An antibody Fv against a putative signal transducing protein from Chitinophaga

The starting design was an antibody Fv modelled with loops from both chains resting on its target, a putative signal transducing protein from Chitinophaga. All structures and outcomes here were computed, and none came from an assay.

Target: MEKGWVKIFSSDRPFEAEIVKGMLADNGITAVLINRQSSSYNITLPGQAELYVHEKDEQTAKDLVHNHNNLPTGDPNELPE

Starting design: VH: EVQLVESGGGLVQPGGSLRLSCAASGFTFRYILMHWVRQAPGKGLEWVAYIIAHNDYTYYADSVKGRFTISADTSKNTAYLQMNSLRAEDTAVYYCARTMAFKDSHYYGMDYWGQGTLVTVSS VL: DIQMTQSPSSLSASVGDRVTITCRASQSINNYLAWYQQKPGKAPKLLIYSASNLQSGVPSRFSGSRSGTDFTLTISSLQPEDFATYYCQQDRGYKFTFGQGTKVEIK

Predicted structure:
Amino acid sequence: MEKGWVKIFSSDRPFEAEIVKGMLADNGITAVLINRQSSSYNITLPGQAELYVHEKDEQTAKDLVHNHNNLPTGDPNELPE
Amino acid sequence: EVQLVESGGGLVQPGGSLRLSCAASGFTFRYILMHWVRQAPGKGLEWVAYIIAHNDYTYYADSVKGRFTISADTSKNTAYLQMNSLRAEDTAVYYCARTMAFKDSHYYGMDYWGQGTLVTVSS
Amino acid sequence: DIQMTQSPSSLSASVGDRVTITCRASQSINNYLAWYQQKPGKAPKLLIYSASNLQSGVPSRFSGSRSGTDFTLTISSLQPEDFATYYCQQDRGYKFTFGQGTKVEIK
Repeated sequence: MEKGWVKIFSSDRPFEAEIVKGMLADNGITAVLINRQSSSYNITLPGQAELYVHEKDEQTAKDLVHNHNNLPTGDPNELPE
Repeated sequence: EVQLVESGGGLVQPGGSLRLSCAASGFTFRYILMHWVRQAPGKGLEWVAYIIAHNDYTYYADSVKGRFTISADTSKNTAYLQMNSLRAEDTAVYYCARTMAFKDSHYYGMDYWGQGTLVTVSS
Repeated sequence: DIQMTQSPSSLSASVGDRVTITCRASQSINNYLAWYQQKPGKAPKLLIYSASNLQSGVPSRFSGSRSGTDFTLTISSLQPEDFATYYCQQDRGYKFTFGQGTKVEIK
């Protein structure tokens, strides 16, 4: 990974990383998604999808990811926390 | 309460086009997948496509790729399936469904479905 | 594509019977498998997600398990309302796929 960028999220399903990337963008944080192919014979399976942010945003991004994972999102019928 | 209502199904000739709509209520299109799943008469379920509505990330089944386009309008809380170059084998009930991300990156599968809209492709 | 091979295609059982339905993935999918119930004329209903987690509102007689690429849906004591077709579905790959379905008929 380029200098000054740190990994803050990883998933073996790319759509999960895309959702988190979108959430970070909504909060003004640019994330780069890197798809790490883990095996050449599993071409139908994604490798690890990793999200990197600039180190200046590392802690804010980690906090947002933590809060996102602990909150129901986009559903007004969900119970309040 | 969460509701999904499909519309736009009907009879169309081979080679024709049709646009399906999936109107959602009870939730907003943020951080979720919207799917189209179809079922030919007397047959099993076939996943067609999904979209991550807020960033337009999409994937398609090979059987429809290049002919069908999934899209979403978050201001209308509606997903769409544009179906072009329709074939007889596209005849099916088309369901929309959602998948919601929640706690610890758990996905709950397709937890809400509409009641379906029938598309018939016939001469 | 990841193929899901479901068996049996159909079965008949009596109320109170233990019923098992199996689904085999053509590749490893970890636990990224869901089970659905569909009654005639209705949309499918989610029963189990992530191989073994019971969806809210689903009776506890339903359970799911995994052994490698083999997945099992179990109904511990079949009830009359369990007449339906059951589908497995993987959500590990880029494209999602369903098994071909298992029709459960009550004797």

Binder residues carry H: (heavy) or L: (light) and are numbered sequentially along each chain; unprefixed residues are the target's. The heavy chain covered the helix bearing Phe15, Glu18 and Ile19, and its CDR-H3 reached toward Asn69. The light chain held Asp12, Arg13 and the loop around Leu45. Each round mutated the best design so far, called the parent.

Round 1. Isoleucine went in place of H:Asn55, which hydrogen-bonded to the Glu18 backbone, and alanine in place of L:Tyr32, which bonded to Asp12 and lay against Arg13. Relative to the parent, the pair seemed to strongly disfavor complex formation in the model. The pose shifted, with H:Ile55 against Glu18 and Gly22 and L:Ala32 only grazing Arg13. Neither side chain can hydrogen-bond, a likely cost.

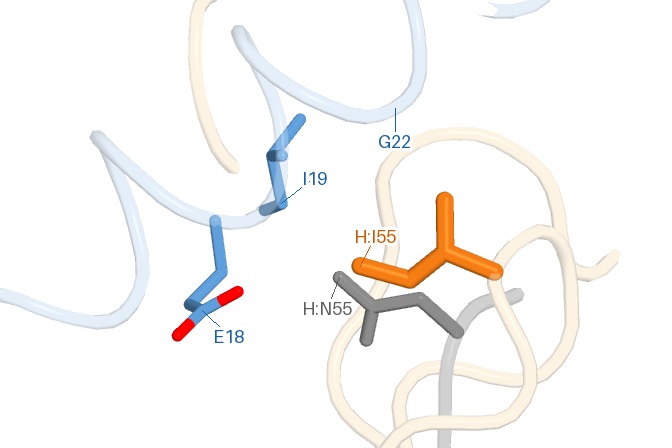
Isoleucine in place of H:Asn55 near Glu18, Ile19 and Gly22, with the old side chain gray, the new one orange and target residues blue. Only one of the repeated predictions is pictured each time, with dashes for its possible hydrogen bonds; the text goes by what most predictions agree on, which may be fewer bonds.

Round 2. Tyrosine went in place of L:Asp91, the salt-bridge partner of Arg13, and isoleucine in place of L:Arg92, which bonded to the backbones of Asp12 and Pro46. The predicted effect on binding was detrimental. The new residues leaned on Arg13 and Asp12 respectively, but packing probably could not replace the polar links.

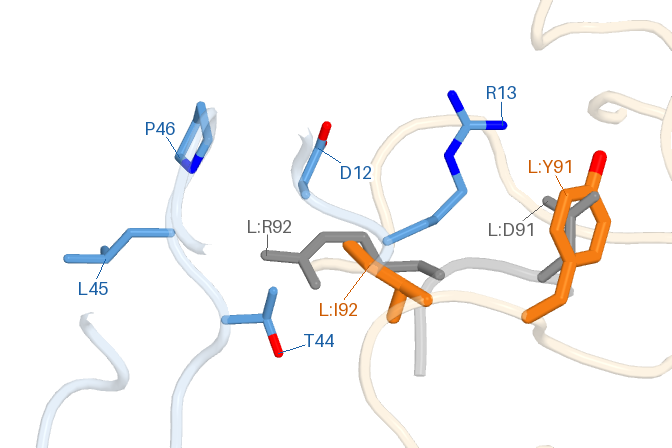
Tyrosine in place of L:Asp91 and isoleucine in place of L:Arg92, near Asp12, Arg13 and Pro46.

Round 3. Methionine went in place of H:Tyr57, which rested on Glu18, and leucine in place of H:Phe102, which rested on Leu71. So mutated, the binder was predicted to bind more strongly, and it became the parent. H:Met57 stayed on Glu18, while H:Leu102 merely brushed Asn69. The gain may have come from a shift in pose that let H:Asp104 bond to His66.

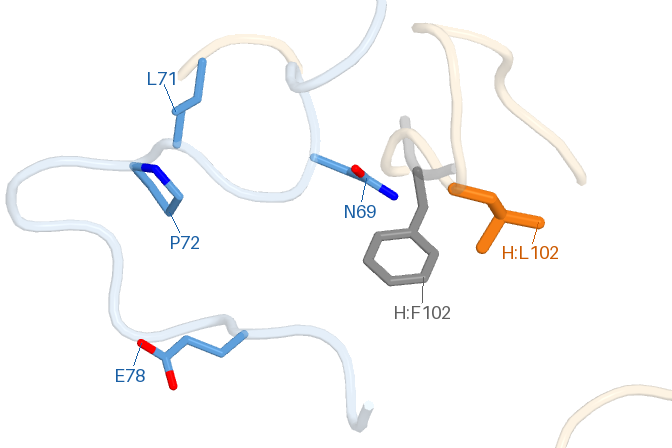
Leucine in place of H:Phe102, near Asn69 and Leu71.

Round 4. Leucine went in place of H:Tyr31, which touched Ile19, Met23 and His68 and bonded to Asp26, and tyrosine in place of H:Met57, on Glu18. Judged against the parent, the computed effect was a reduction in binding. H:Tyr57 still met Glu18, but H:Leu31 kept only Ile19 and Met23. Losing the Asp26 bond may have hurt, as may H:Asp104 leaving His66 when the pose moved.

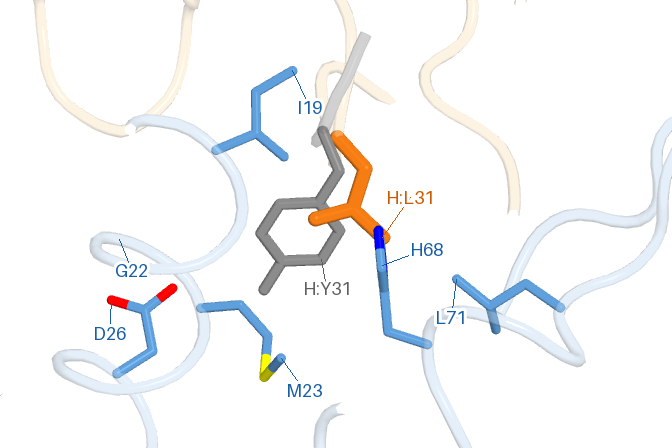
Leucine in place of H:Tyr31, near Ile19, Met23, Asp26 and His68.

Round 5. The mutations of round 4 were repeated, with glutamate in place of H:His106, which lay on Phe9 and bonded to Glu16. Under this variant, interaction was predicted to be disfavored. H:Leu31 reached His68 but not Asp26, and H:Glu106 found no stable partner, perhaps repelled by Glu16.

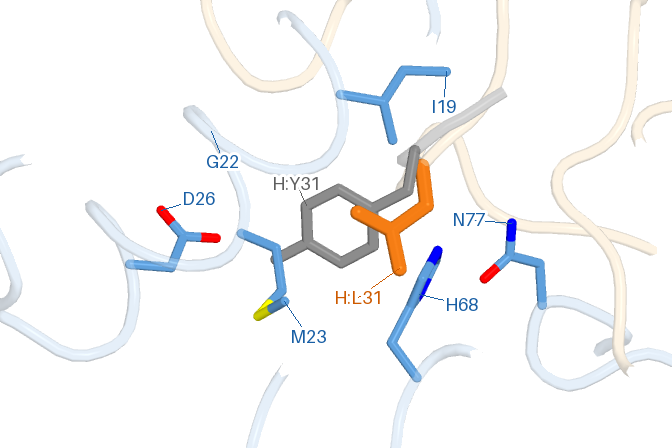
Leucine in place of H:Tyr31, near Met23, Asp26 and His68.

Round 6. Tyrosine went in place of H:Met57, on Glu18, and glutamate in place of H:His106, on Phe9 and Glu16. The pair seemed to disfavor the modelled complex. H:Tyr57 kept Glu18, H:Glu106 had no lasting contact, and H:Asp104 again left His66. Leucine at H:31 was therefore not needed for a decline.

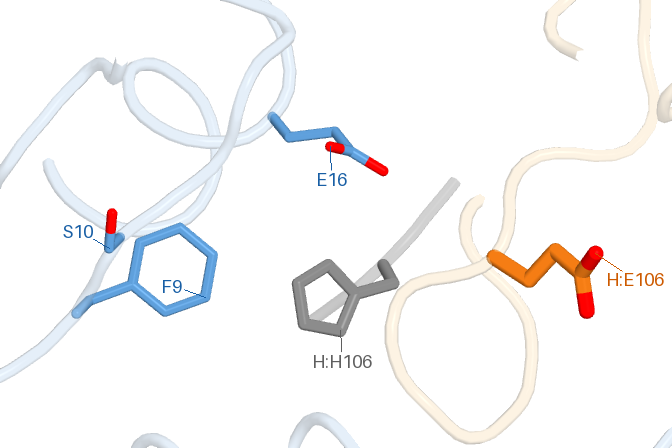
Glutamate in place of H:His106, near Phe9 and Glu16.

Round 7. Asparagine went in place of H:Thr28, which had no regular contact, isoleucine in place of H:Asn55, which brushed Glu18, and arginine in place of H:Asp104, bonded to His66. The predicted effect was strongly detrimental. In a shifted pose, H:Asn28 stayed free, H:Ile55 met Glu18, and H:Arg104 only skimmed Asn69 and Asn70. The long, positive arginine probably could not supply aspartate's link to His66.

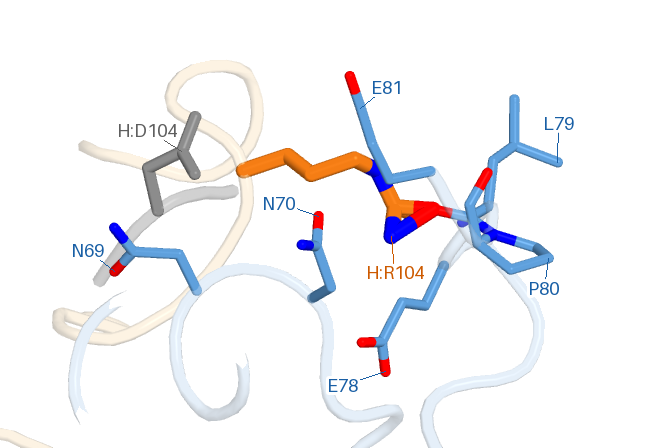
Arginine in place of H:Asp104 near Asn69 and Asn70, with the old binder laid onto the new pose.

Round 8. Tyrosine went in place of H:Leu33, on Phe15, and threonine in place of L:Tyr32, which held Asp12 and Arg13. With these mutations, the binder was expected to bind far less strongly. No reliable pose emerged, so crowding at Phe15 and a lost hold on Asp12 remained guesses.

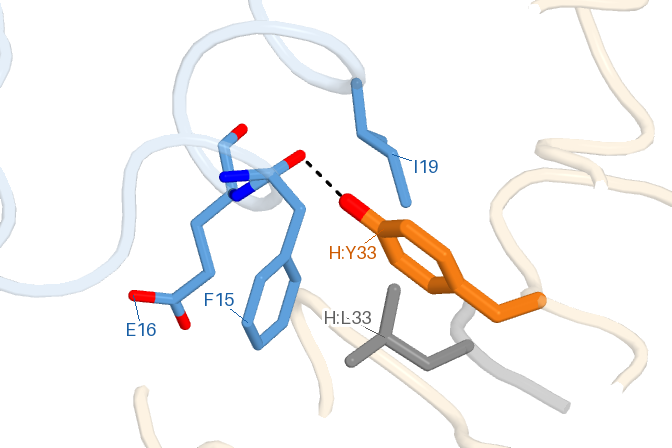
Tyrosine in place of H:Leu33, near Phe15 and Ile19.

Round 9. Tyrosine went in place of H:Met57, on Glu18, and proline in place of H:Thr99, which made no steady contact. The computed effect against the parent was an improvement, and both were carried forward. H:Tyr57 spread across Pro14, Phe15 and Glu18, while H:Asp104 and H:Ser105 gained backbone bonds to His66 and Val65. H:Pro99 stayed off the target but may have stiffened CDR-H3 in a useful shape.

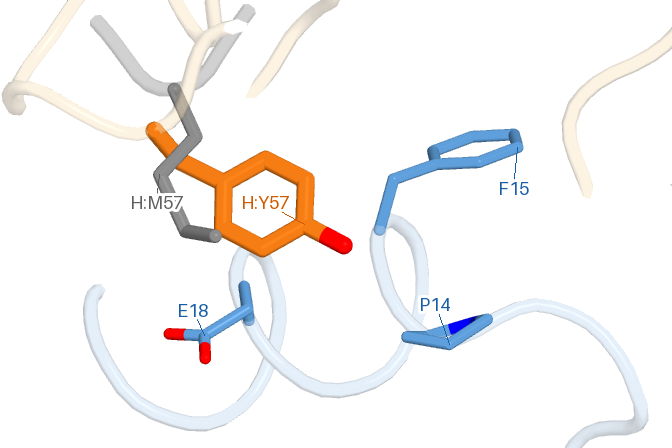
Tyrosine in place of H:Met57, near Pro14, Phe15 and Glu18.

Round 10. Asparagine went in place of H:Tyr31 (on Met23, Asp26 and His68), leucine in place of H:Ile52 (on Phe15, Glu18 and Ile19), and asparagine in place of L:Tyr32 (on Asp12 and Arg13). Interaction was predicted to be disfavored. The pose moved, H:Asn31 only grazed the helix, H:Leu52 lost Phe15, and L:Asn32 kept just Arg13. The asparagines were probably too short to preserve the bonds to Asp26 and Asp12.

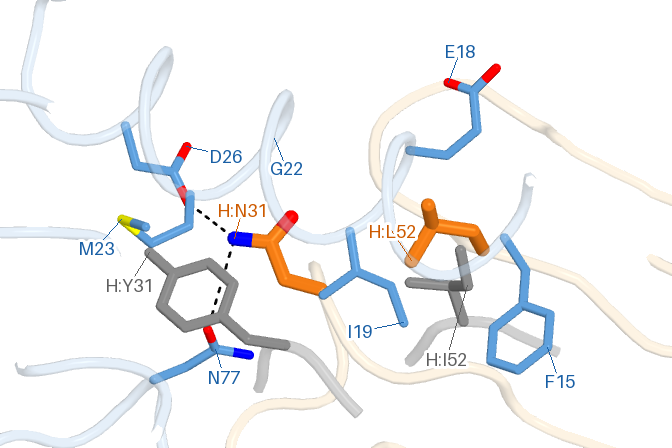
Asparagine in place of H:Tyr31 and leucine in place of H:Ile52, near Phe15, Ile19 and Asp26.

Round 11. Lysine went in place of both H:Leu33, on Phe15, and L:Arg92, which bridged Asp12 and Pro46. Leucine went in place of H:Tyr107, which by now lay on Phe15, Glu16 and Ile19 and bonded to Asn69. The set seemed to strongly disfavor the modelled complex. H:Leu107 retained Phe15 and its backbone bonds to Arg13 and Glu16, but lost Ile19 and Asn69. L:Lys92 held only Asp12, and H:Lys33 brought a charge, probably unwelcome, beside Phe15.

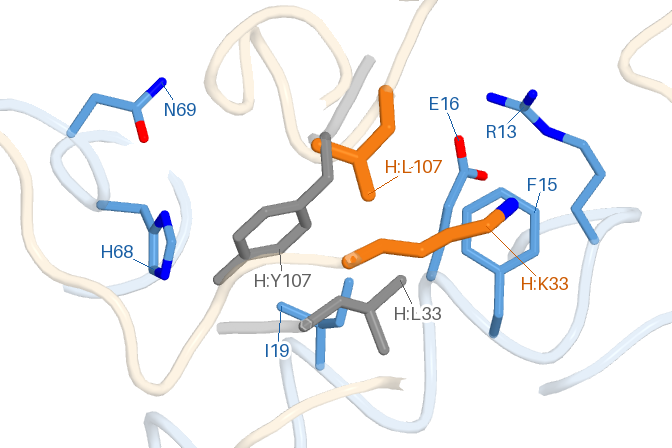
Leucine in place of H:Tyr107 and lysine in place of H:Leu33, near Phe15, Ile19 and Asn69.

Round 12. Phenylalanine went in place of H:Leu102, which touched Leu79 and bonded to Asn69 through its backbone, and aspartate in place of L:Ser28, which brushed Leu45. The predicted effect was about neutral, and the parent stayed. H:Phe102 lost Leu79 but kept the backbone bond, and L:Asp28 still only brushed Leu45, suggesting that neither side chain mattered much here.

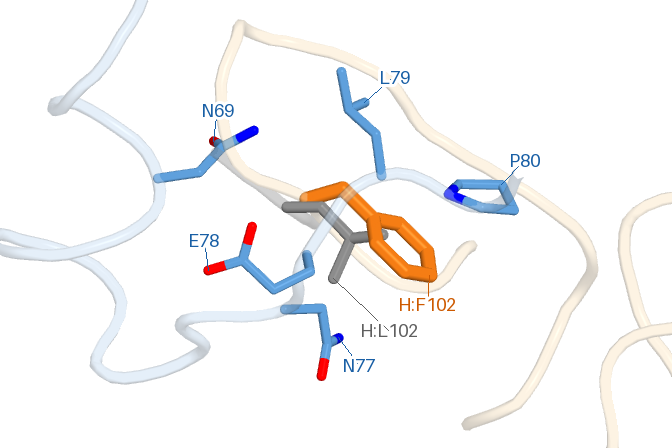
Phenylalanine in place of H:Leu102, near Asn69 and Leu79.

Round 13. Methionine went in place of L:Gln27 (bonded to Asn42 and Thr44), serine in place of L:Asp91 (paired with Arg13), and asparagine in place of L:Arg92 (bridging Asp12 and Pro46). This binder was predicted to bind much less strongly. L:Met27 came away, L:Ser91 offered Arg13 a hydrogen bond but no charge, and L:Asn92 hardly reached the target. Loss of this polar network probably drove the accompanying shift in pose.

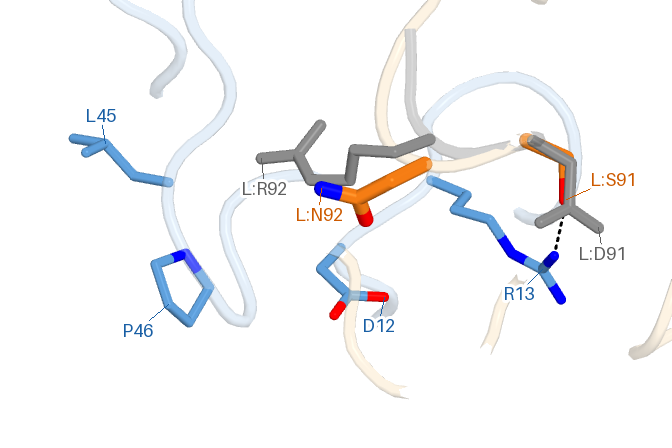
Serine in place of L:Asp91 and asparagine in place of L:Arg92, near Asp12, Arg13 and Pro46.

Round 14. Isoleucine went in place of H:Phe29 (no steady contact), histidine in place of H:Tyr31 (on Met23 and His68, bonded to Asp26), and glutamate in place of H:His106 (now only grazing Glu16 and Asn69). The computed effect was an improvement, giving a new parent. H:His31 kept Met23 and the Asp26 bond and added Gly22, while H:Asn55 bonded to Glu18. The smaller ring may have fitted the helix better, though it was not tested alone. H:Ile29 and H:Glu106 gained no contacts; glutamate was perhaps tolerated because H:106 had already withdrawn from Glu16.

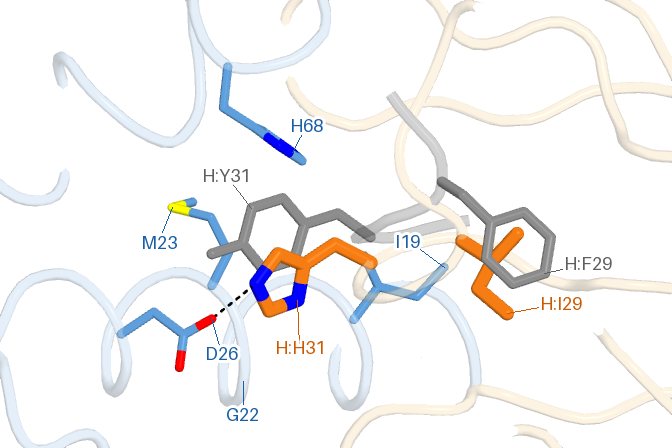
Histidine in place of H:Tyr31 and isoleucine in place of H:Phe29, near Gly22, Met23 and Asp26.

Round 15. Isoleucine went in place of H:Tyr107 (spanning Phe15, Ile19, His68 and Asn69), tryptophan in place of L:Gly93 (brushing Thr44 and Pro46), and valine in place of L:Tyr94 (resting on both). Interaction was expected to be disfavored. H:Ile107 kept Phe15 and Glu16 but, lacking a hydroxyl, lost the bonds to His68 and Asn69. L:Trp93 only skimmed Pro46 and L:Val94 lost contact, so both chains probably contributed.

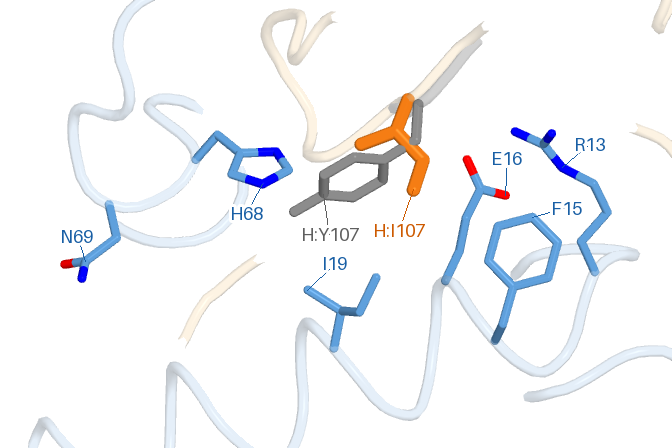
Isoleucine in place of H:Tyr107, near Phe15, His68 and Asn69.

Round 16. Glycine went in place of H:Ser105, which touched Phe9 and bonded to Val65 and His68, and tyrosine in place of L:Arg92, bonded to Asp12 and Pro46. The pair seemed to disfavor the modelled complex. H:Gly105 made only glancing contacts, and L:Tyr92 lay on Leu45 and Pro46 without bonding. Lost hydrogen bonds at both sites were the likely cause.

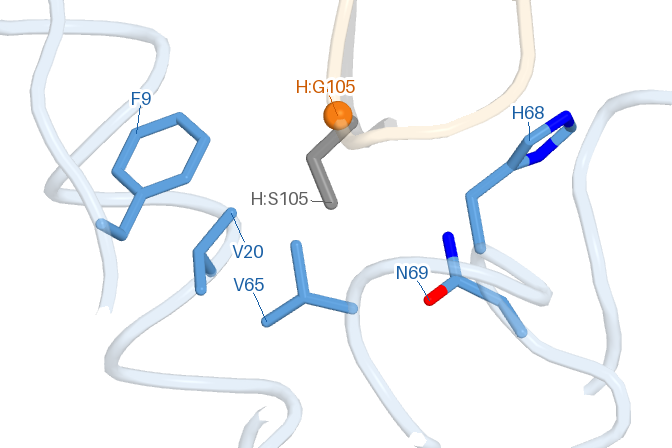
Glycine in place of H:Ser105, near Phe9, Val65 and His68.

The best design came from round 14 and was predicted to bind far better than the start, with a confidently modelled interface. It differed by H:Ile29, H:His31, H:Pro99, H:Leu102 and H:Glu106.

Final design: VH: EVQLVESGGGLVQPGGSLRLSCAASGFTIRHILMHWVRQAPGKGLEWVAYIIAHNDYTYYADSVKGRFTISADTSKNTAYLQMNSLRAEDTAVYYCARPMALKDSEYYGMDYWGQGTLVTVSS VL: DIQMTQSPSSLSASVGDRVTITCRASQSINNYLAWYQQKPGKAPKLLIYSASNLQSGVPSRFSGSRSGTDFTLTISSLQPEDFATYYCQQDRGYKFTFGQGTKVEIK

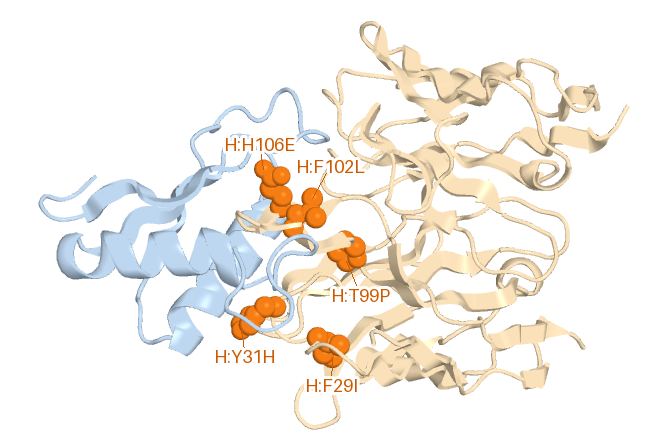
The final complex, with the target pale blue, the binder pale orange and side chains that differ from the start as orange spheres.

Since mutations always came in groups, preferences at single positions were inferred. The predictions favored a polar light-chain grip: tyrosine at L:32 for Asp12, an acid at L:91 for Arg13, arginine at L:92 to span the Asp12 and Pro46 backbones, and glutamine at L:27 for Asn42 and Thr44. Around Phe15, they favored the hydrophobic H:Leu33 and H:Ile52, and at H:31 a ring able to donate a hydrogen bond to Asp26. In CDR-H3, they favored small polar residues at H:104 and H:105 for Val65, His66 and His68, and tyrosine at H:107 to link Phe15 with Asn69. They argued against trading these polar links for packing alone, shortening the anchoring tyrosines at L:32 and H:107, and placing bulk or charge at H:33.